Mutating a minibinder against a hotdog fold thioesterase

The target is a hotdog fold thioesterase from Rhodocyclales.

Target sequence: MSEHPERAIVRRAIDEQLTALPVMTNPLAILLNMRILAARDAWVRIGYTPPECLTQGNQVVQGGIISAMLDFGMIFAAFSKVPADATLATVSQTTNYFRAASMGELTVEAELEKVGRRLINARASLFGPDNVLLASASAPIAVIPLPRA

Starting binder sequence: SVPEELDEIEAELDEGIESGDFAKIAEAVHRLLKLVYLYAIRSVDKRDQNTLFNLGEKLSTEGKLSKKEVRKVRKAAKRAAKAIRRVQREAAQ

Predicted starting complex, target first:
């Protein structure tokens, strides 16, 4: 049975109680300096330090990148609750932008609102270095069976 | 600076390898891959990028590497660091 690498990372972070786990399953995650800072079933806290090339050229992180950081959080939270023979696909995402996200240390907290067999509803919030809320998102996430190995 | 960060990355990688500390190895690989993607994606051999990425993924998902895999990481990292330093020298001209 083949497990999705992101599920493996999230389960490892939870099971070993890791506090700063680098995420190297995705080139964008690497570029964003993505780390699992904490994880529990149905909940994750993710750290990022986006590079200047992902800003609007003014050291403010581009809105699509903000959406990607929130999506990673919701997906990782969802992977904490799905079986090893499933993968996930974000069906849609609503993102609200409250304040500019300057370069620096950024944190996403994501949690699941409902865990269904075929659909998971999640939300996430993006915080700045002083815990100021910068953006939030919600998404339905489809649970898709992996082929048997 | 990038050269100073590379010195730190290489020191952390060497320390991790010598002590068998896979968390240090993972940290070094993570930081190095970011620099490759930012500055040297066209200058680092694609095979070395793939080695670093694939074994970085294994470090994330499993938390350890075999002795052979550690040797592959060390060699790929050394070549990648050289390439980044060369790009940085050229950019300073």
């Amino acid at each position: 049975m083949s497990e999705h690498p992101e599920r493996a990372i999230v389960r490892r972070a939870i099971d070993e109680q890791l506090t700063a786990l680098p995420v190297m399953t995705n080139p964008l995650a690497i570029l964003l300096n993505m780390r699992i800072l904490a994880a529990r079933d149905a909940w994750v806290r993710i750290g990022y330090t986006p590079p200047e090339c992902l800003t609007q050229g003014n050291q403010v992180v581009q809105g699509g990148i903000i959406s990607a950081m929130l999506d990673f959080g919701m997906i990782f939270a969802a992977f904490s609750k799905v079986p090893a023979d499933a993968t996930l696909a974000t069906v849609s995402q609503t993102t609200n932008y409250f304040r500019a996200a300057s370069m620096g240390e950024l944190t996403v907290e994501a949690e699941l609102e409902k865990v269904g067999r075929r659909l998971i509803n999640a939300r996430a919030s993006l915080f700045g270095p002083d815990n100021v809320l910068l953006a939030s998102a919600s998404a339905p996430i489809a649970v898709i069976p992996l082929p048997r190995a | 600076s990038v050269p100073e960060e590379l010195d730190e990355i290489e020191a952390e990688l060497d320390e991790g390898i010598e002590s068998g500390d896979f968390a240090k190895i993972a940290e070094a690989v993570h930081r190095l891959l970011k620099l490759v993607y930012l500055y040297a994606i066209r200058s680092v051999d694609k095979r070395d990028q793939n080695t670093l990425f694939n074994l970085g993924e294994k470090l994330s998902t499993e938390g350890k590497l075999s002795k052979k895999e550690v040797r592959k990481v060390r060699k790929a990292a050394k070549r990648a660091a050289k390439a980044i330093r060369r790009v940085q020298r050229e950019a300073a001209q």

All structures and binding effects here are computed, not measured.

Problem: Would mutating the binder's Tyr37 to Arg and Leu38 to Ala weaken predicted binding relative to the reference, initially the starting design?

Solution: Yes, greatly. On helix 2, Arg37 keeps tyrosine's contacts with target Pro27 and Ile30, but Ala38 loses target Pro51 and only grazes Leu31. Lost hydrophobic packing may be responsible, though neither mutation is tested alone.

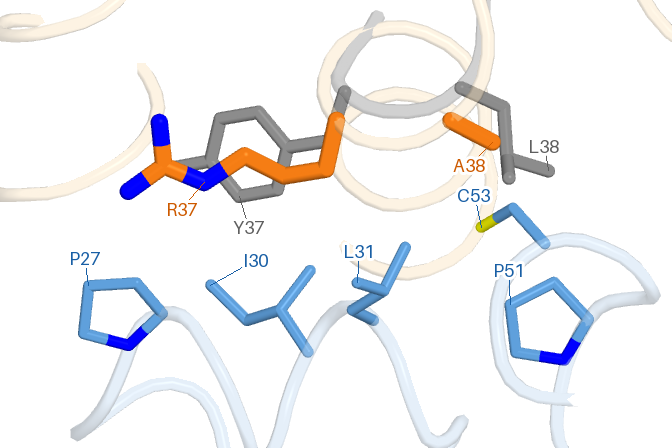
Tyr37 to Arg and Leu38 to Ala near target Pro27, Ile30, Leu31 and Pro51, with old side chains gray, new ones orange and target residues blue. Each close-up shows one of several predicted models, with close polar atoms joined by dashes; a bond that most other predictions lack is treated as absent in the text.

Problem: Does Val36 to Ile leave the target more firmly bound in the prediction?

Solution: No, about as firmly. Neither side chain at this helix 2 position keeps hold of the target, and valine stays.

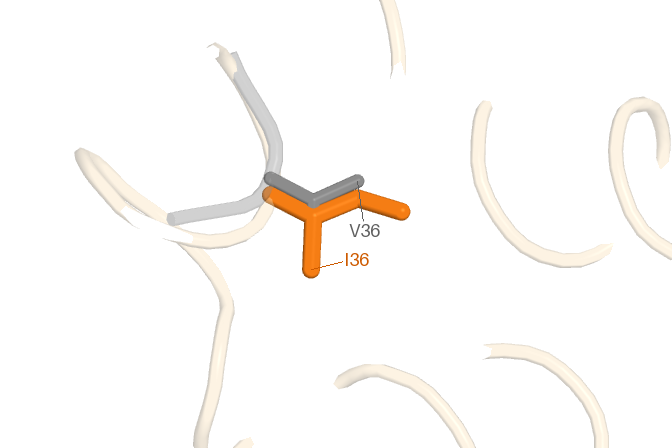
Val36 to Ile, with no target residue close enough to draw.

Problem: Is Ser60 to Trp a predicted improvement over the reference?

Solution: No, it's a large step backward. On helix 3, Ser60 rests against target Ile9 and hydrogen-bonds to the backbone of target Pro22 and Met24, while its own backbone bonds to target Arg12. The variant cannot be placed reliably, suggesting that tryptophan is too bulky here.

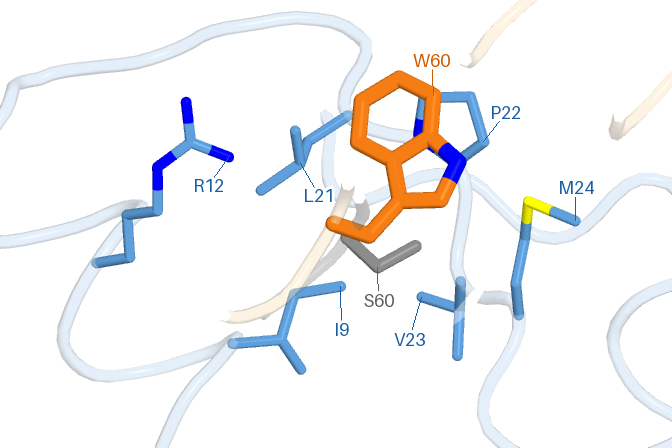
Ser60 to Trp near target Ile9, Arg12, Pro22 and Met24.

Problem: Would Val29 to Leu with Leu38 to Arg be expected to bind less well?

Solution: No, about as well, and neither is kept. On helix 2, Leu29 meets target Met24 as valine does. Arg38 gives up target Leu31 but retains Pro51, perhaps through the nonpolar stretch of its long side chain.

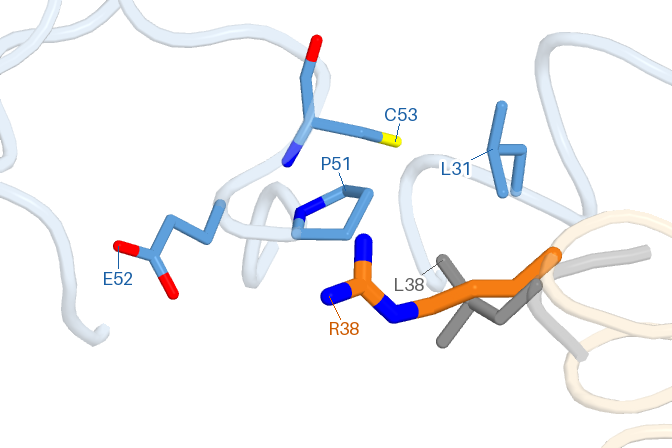
Leu38 to Arg near target Leu31, Pro51, Glu52 and Cys53.

Problem: Does Arg74 to Lys tighten modelled binding?

Solution: No, it stays about level. This swap on helix 4 preserves a positive charge that has no lasting target contact, and the reference stands.

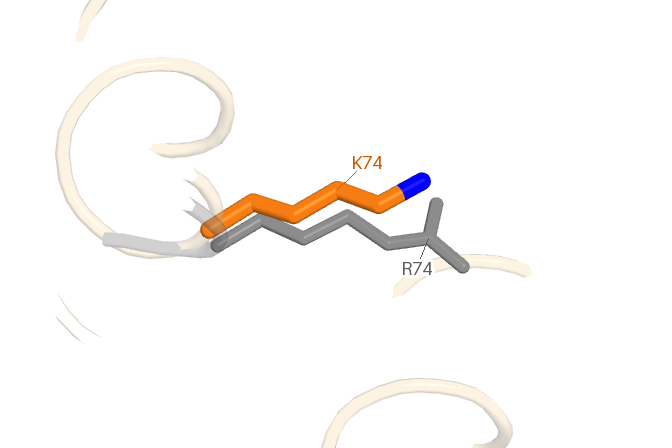
Arg74 to Lys, with no target residue near enough to show.

Problem: Is Phe53 to Val with Ser60 to Glu an improvement in predicted binding?

Solution: No, it's far worse. On helix 3, Phe53 covers target Thr25, Asn26, Pro27 and Ile30, whereas valine merely brushes target Met24. Glu60 still hydrogen-bonds to the target backbone, at Val23 and Met24, and binder His30 stops packing against target Arg35. Losing the ring looks costly, but either mutation could be responsible.

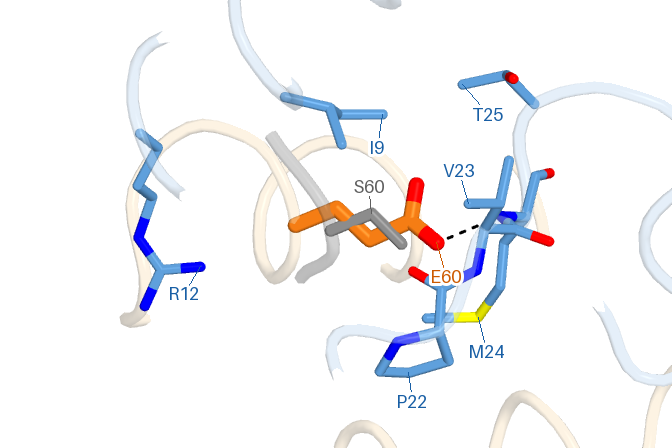
Ser60 to Glu near target Ile9, Arg12, Val23 and Met24.

Problem: Would the Ala26 to Trp variant be predicted to bind less well than the reference?

Solution: Yes, less well. On helix 2, Ala26 hardly reaches target Met24, while tryptophan lies against target Arg12, Leu21, Pro22 and Met24. However, binder Val29 loses its packing with target Met24, binder His30 its packing with target Arg35, and binder Ser60 its bond to the Met24 backbone. The added bulk seems to displace more useful contacts.

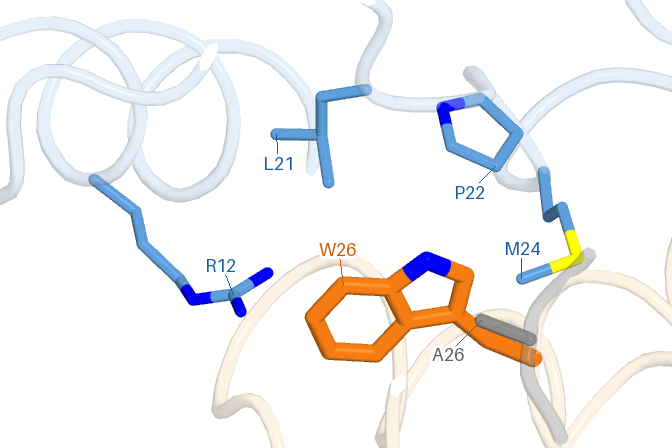
Ala26 to Trp near target Arg12, Leu21, Pro22 and Met24.

Problem: Does His30 to Ile give a firmer predicted hold on the target?

Solution: No, a much weaker one. From helix 2, His30 touches target Pro22, Met24, Ile30, Asn33 and Arg35, and hydrogen-bonds to that arginine. The new isoleucine reaches only target Met24 and Ile30. A branched side chain apparently cannot span this patch as a flat ring does.

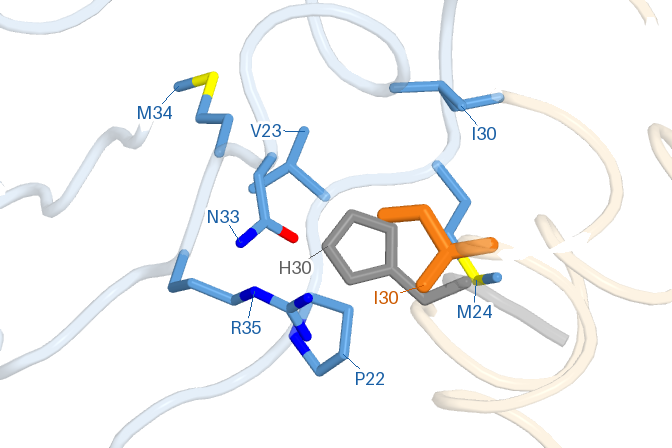
Binder His30 to Ile near target Pro22, Met24, Ile30, Asn33 and Arg35.

Problem: Is Leu38 to Phe computed to improve on the reference?

Solution: No, it's a major setback. Phenylalanine trades target Leu31 and Pro51 for Cys53. Binder Lys34 gains contact with target Ile30, but binder Val29 and His30 lose their packing against target Met24 and Arg35, respectively. The rigid ring may shift how helix 2 sits.

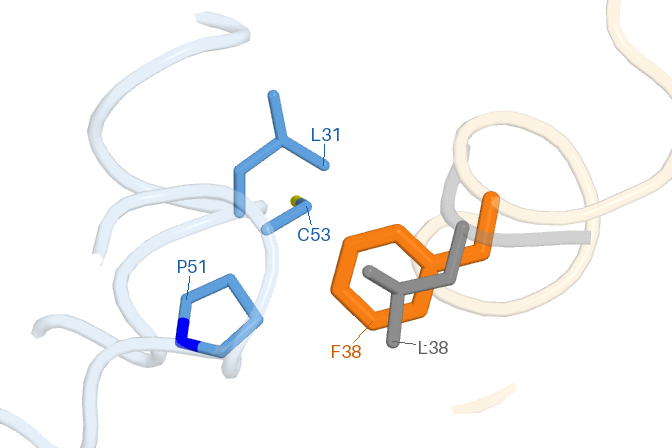
Leu38 to Phe near target Leu31, Pro51 and Cys53.

Problem: Would Gly56 to Tyr with Ser60 to Pro lower predicted affinity?

Solution: Yes, sharply, and no trustworthy bound arrangement emerges. In the reference, Gly56 on helix 3 just skims target Met24. Tyrosine could crowd that spot, while proline lacks serine's hydroxyl and can distort a helix, but their effects cannot be separated.

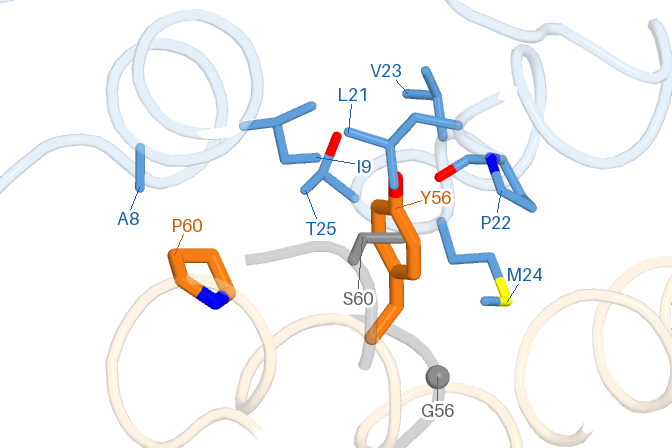
Gly56 to Tyr and Ser60 to Pro, laid onto the reference's pose, near target Ile9, Pro22 and Met24.

Problem: Do Lys34 to Gln and Glu57 to Lys leave the target more firmly bound in the prediction?

Solution: Yes, more firmly, and this variant becomes the reference. On helix 2, Lys34 hydrogen-bonds to the backbone of target Thr49, whereas Gln34 bonds to that of target Leu31. On helix 3, Lys57 reverses the charge yet keeps glutamate's contacts with target Pro5 and Thr25. The gain could come from either change or both.

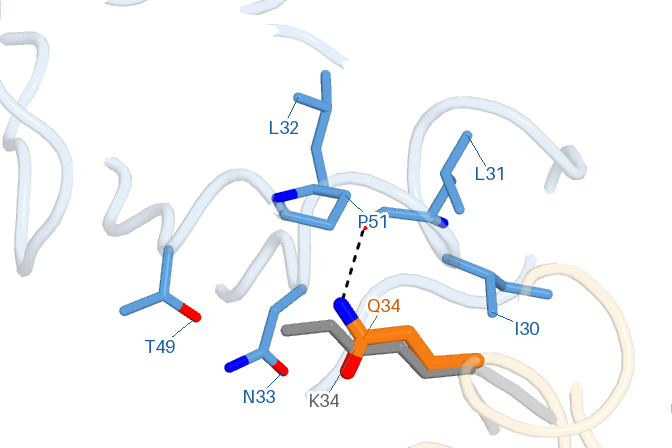
Lys34 to Gln near target Ile30, Leu31, Asn33 and Thr49.

Problem: Is Val29 to Met a predicted improvement over this new reference?

Solution: No, it's on par, so valine stays. Methionine makes lighter contact with target Met24, and the backbone of binder Leu59 loses its hydrogen bond to target Arg12. The contacts do not explain why these losses are tolerated.

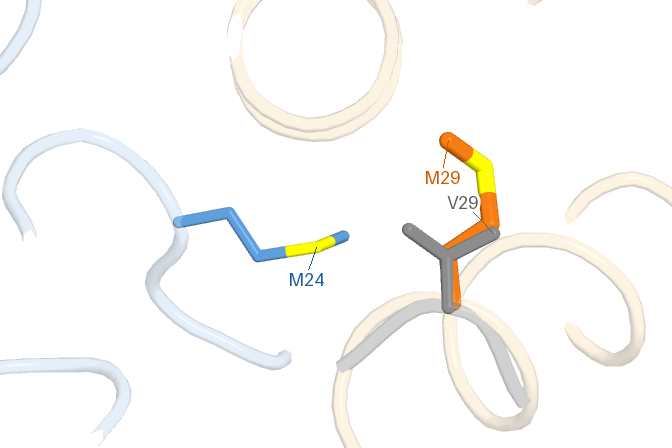
Val29 to Met near target Met24.

Problem: Would Glu27 to Asp with Glu62 to Met be expected to weaken binding?

Solution: No, it is about unchanged, and neither is carried forward. On helix 2, the shorter Asp27 is still acidic and preserves the salt bridge with target Arg35. Position 62 on helix 3 only grazes target Arg12 with either side chain.

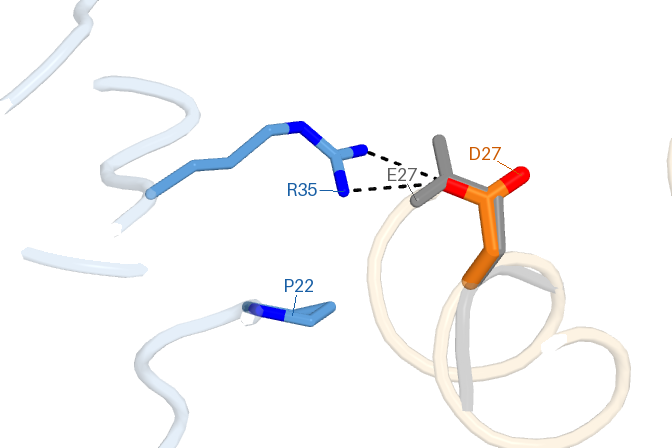
Glu27 to Asp near target Pro22 and Arg35.

Problem: Does His30 to Phe make modelled binding firmer than in the reference?

Solution: Yes, firmer, and the reference now takes Phe30. Phenylalanine loses histidine's hydrogen bond to target Arg35 but covers the same residues. Binder Gln34 also shifts from the backbone of target Leu31 to that of target Ile30, packs against that residue, and hydrogen-bonds to target Asn33. Together with the isoleucine trial, this suggests that the ring at binder position 30 matters more than its hydrogen bond.

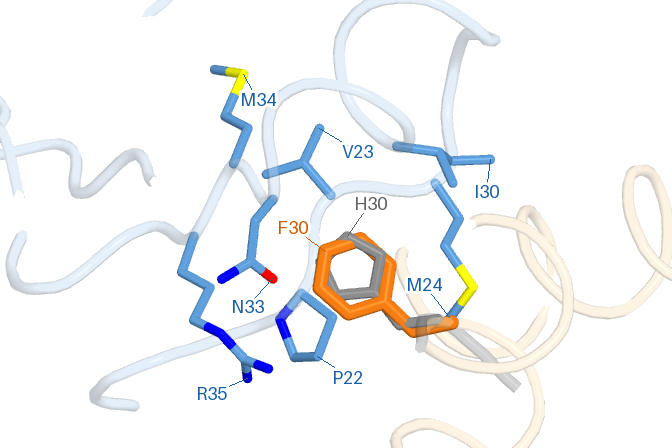
Binder His30 to Phe near target Pro22, Met24, Ile30, Asn33 and Arg35.

Problem: Is Ser60 to Leu with Thr61 to Asp a step forward in predicted binding?

Solution: No, it's a long step back. Leu60 touches target Pro22 and Met24 but loses serine's hydrogen bonds to their backbone. Next along helix 3, Thr61 sits against target Pro5 and Ala8, which aspartate scarcely reaches. Binder Lys57 also loses target Pro5, and binder Leu59 its bond to target Arg12, so the pair may loosen this helix's hold.

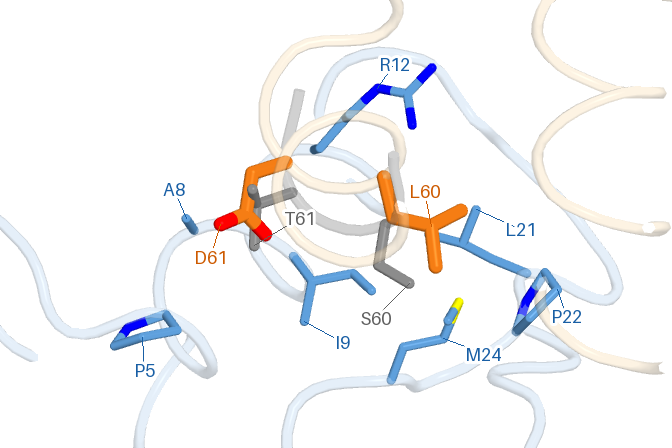
Ser60 to Leu and Thr61 to Asp near target Pro5, Ala8, Arg12, Pro22 and Met24.

Problem: Would Phe30 to Asp with Ser60 to Gly be predicted to bind less well?

Solution: Yes, far less well, and the binder's placement becomes uncertain. Aspartate puts a small charged group where the ring covers target Pro22, Met24 and Ile30, and glycine removes serine's hydroxyl. Either loss could plausibly undermine the interface.

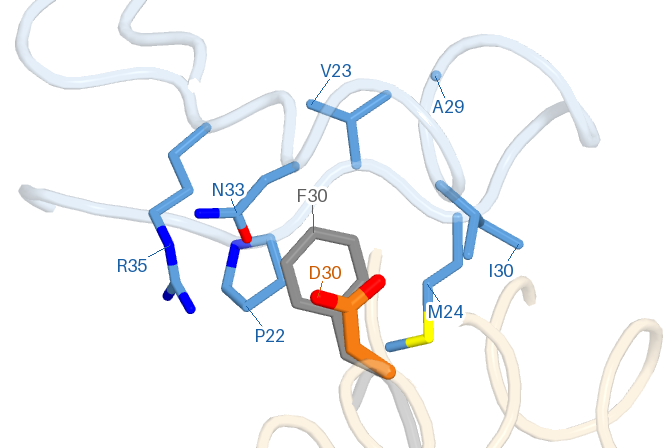
Binder Phe30 to Asp, laid onto the reference's pose, near target Pro22, Met24, Ile30 and Arg35.

The best design overall carries His30 to Phe, Lys34 to Gln and Glu57 to Lys, and is predicted to bind far better than the start.

Final binder sequence: SVPEELDEIEAELDEGIESGDFAKIAEAVFRLLQLVYLYAIRSVDKRDQNTLFNLGKKLSTEGKLSKKEVRKVRKAAKRAAKAIRRVQREAAQ

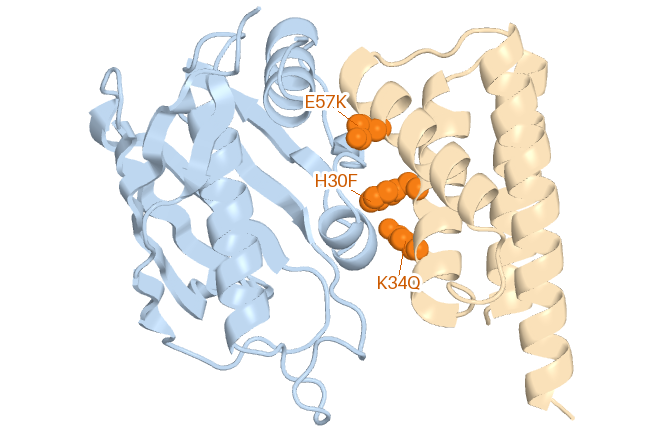
The final complex, with the target pale blue, the binder pale orange and the side chains that differ from the start as orange spheres.

The predictions favor a binder whose helices 2 and 3 cover the target from Pro22 to Arg35, with helix 3 also meeting target Pro5 to Arg12. On helix 2, they favor an aromatic ring at position 30, with phenylalanine ahead of histidine, while Leu33 and Tyr37 add packing against target Ile30. Leucine suits position 38, where keeping contact with target Pro51 appears to matter. Either acid at position 27 pairs with target Arg35, and position 29 tolerates valine, leucine or methionine. Gln34 and Lys57 are favored as a pair.

On helix 3, the predictions favor small, hydrogen-bonding Ser60. Every variant replacing it fares far worse, although only tryptophan is tested alone. Phe53, Gly56 and Thr61 also seem worth keeping, on the evidence of paired mutations only. The changes to avoid are bulky rings at binder positions 26, 38 and 60, and loss of the ring at position 30.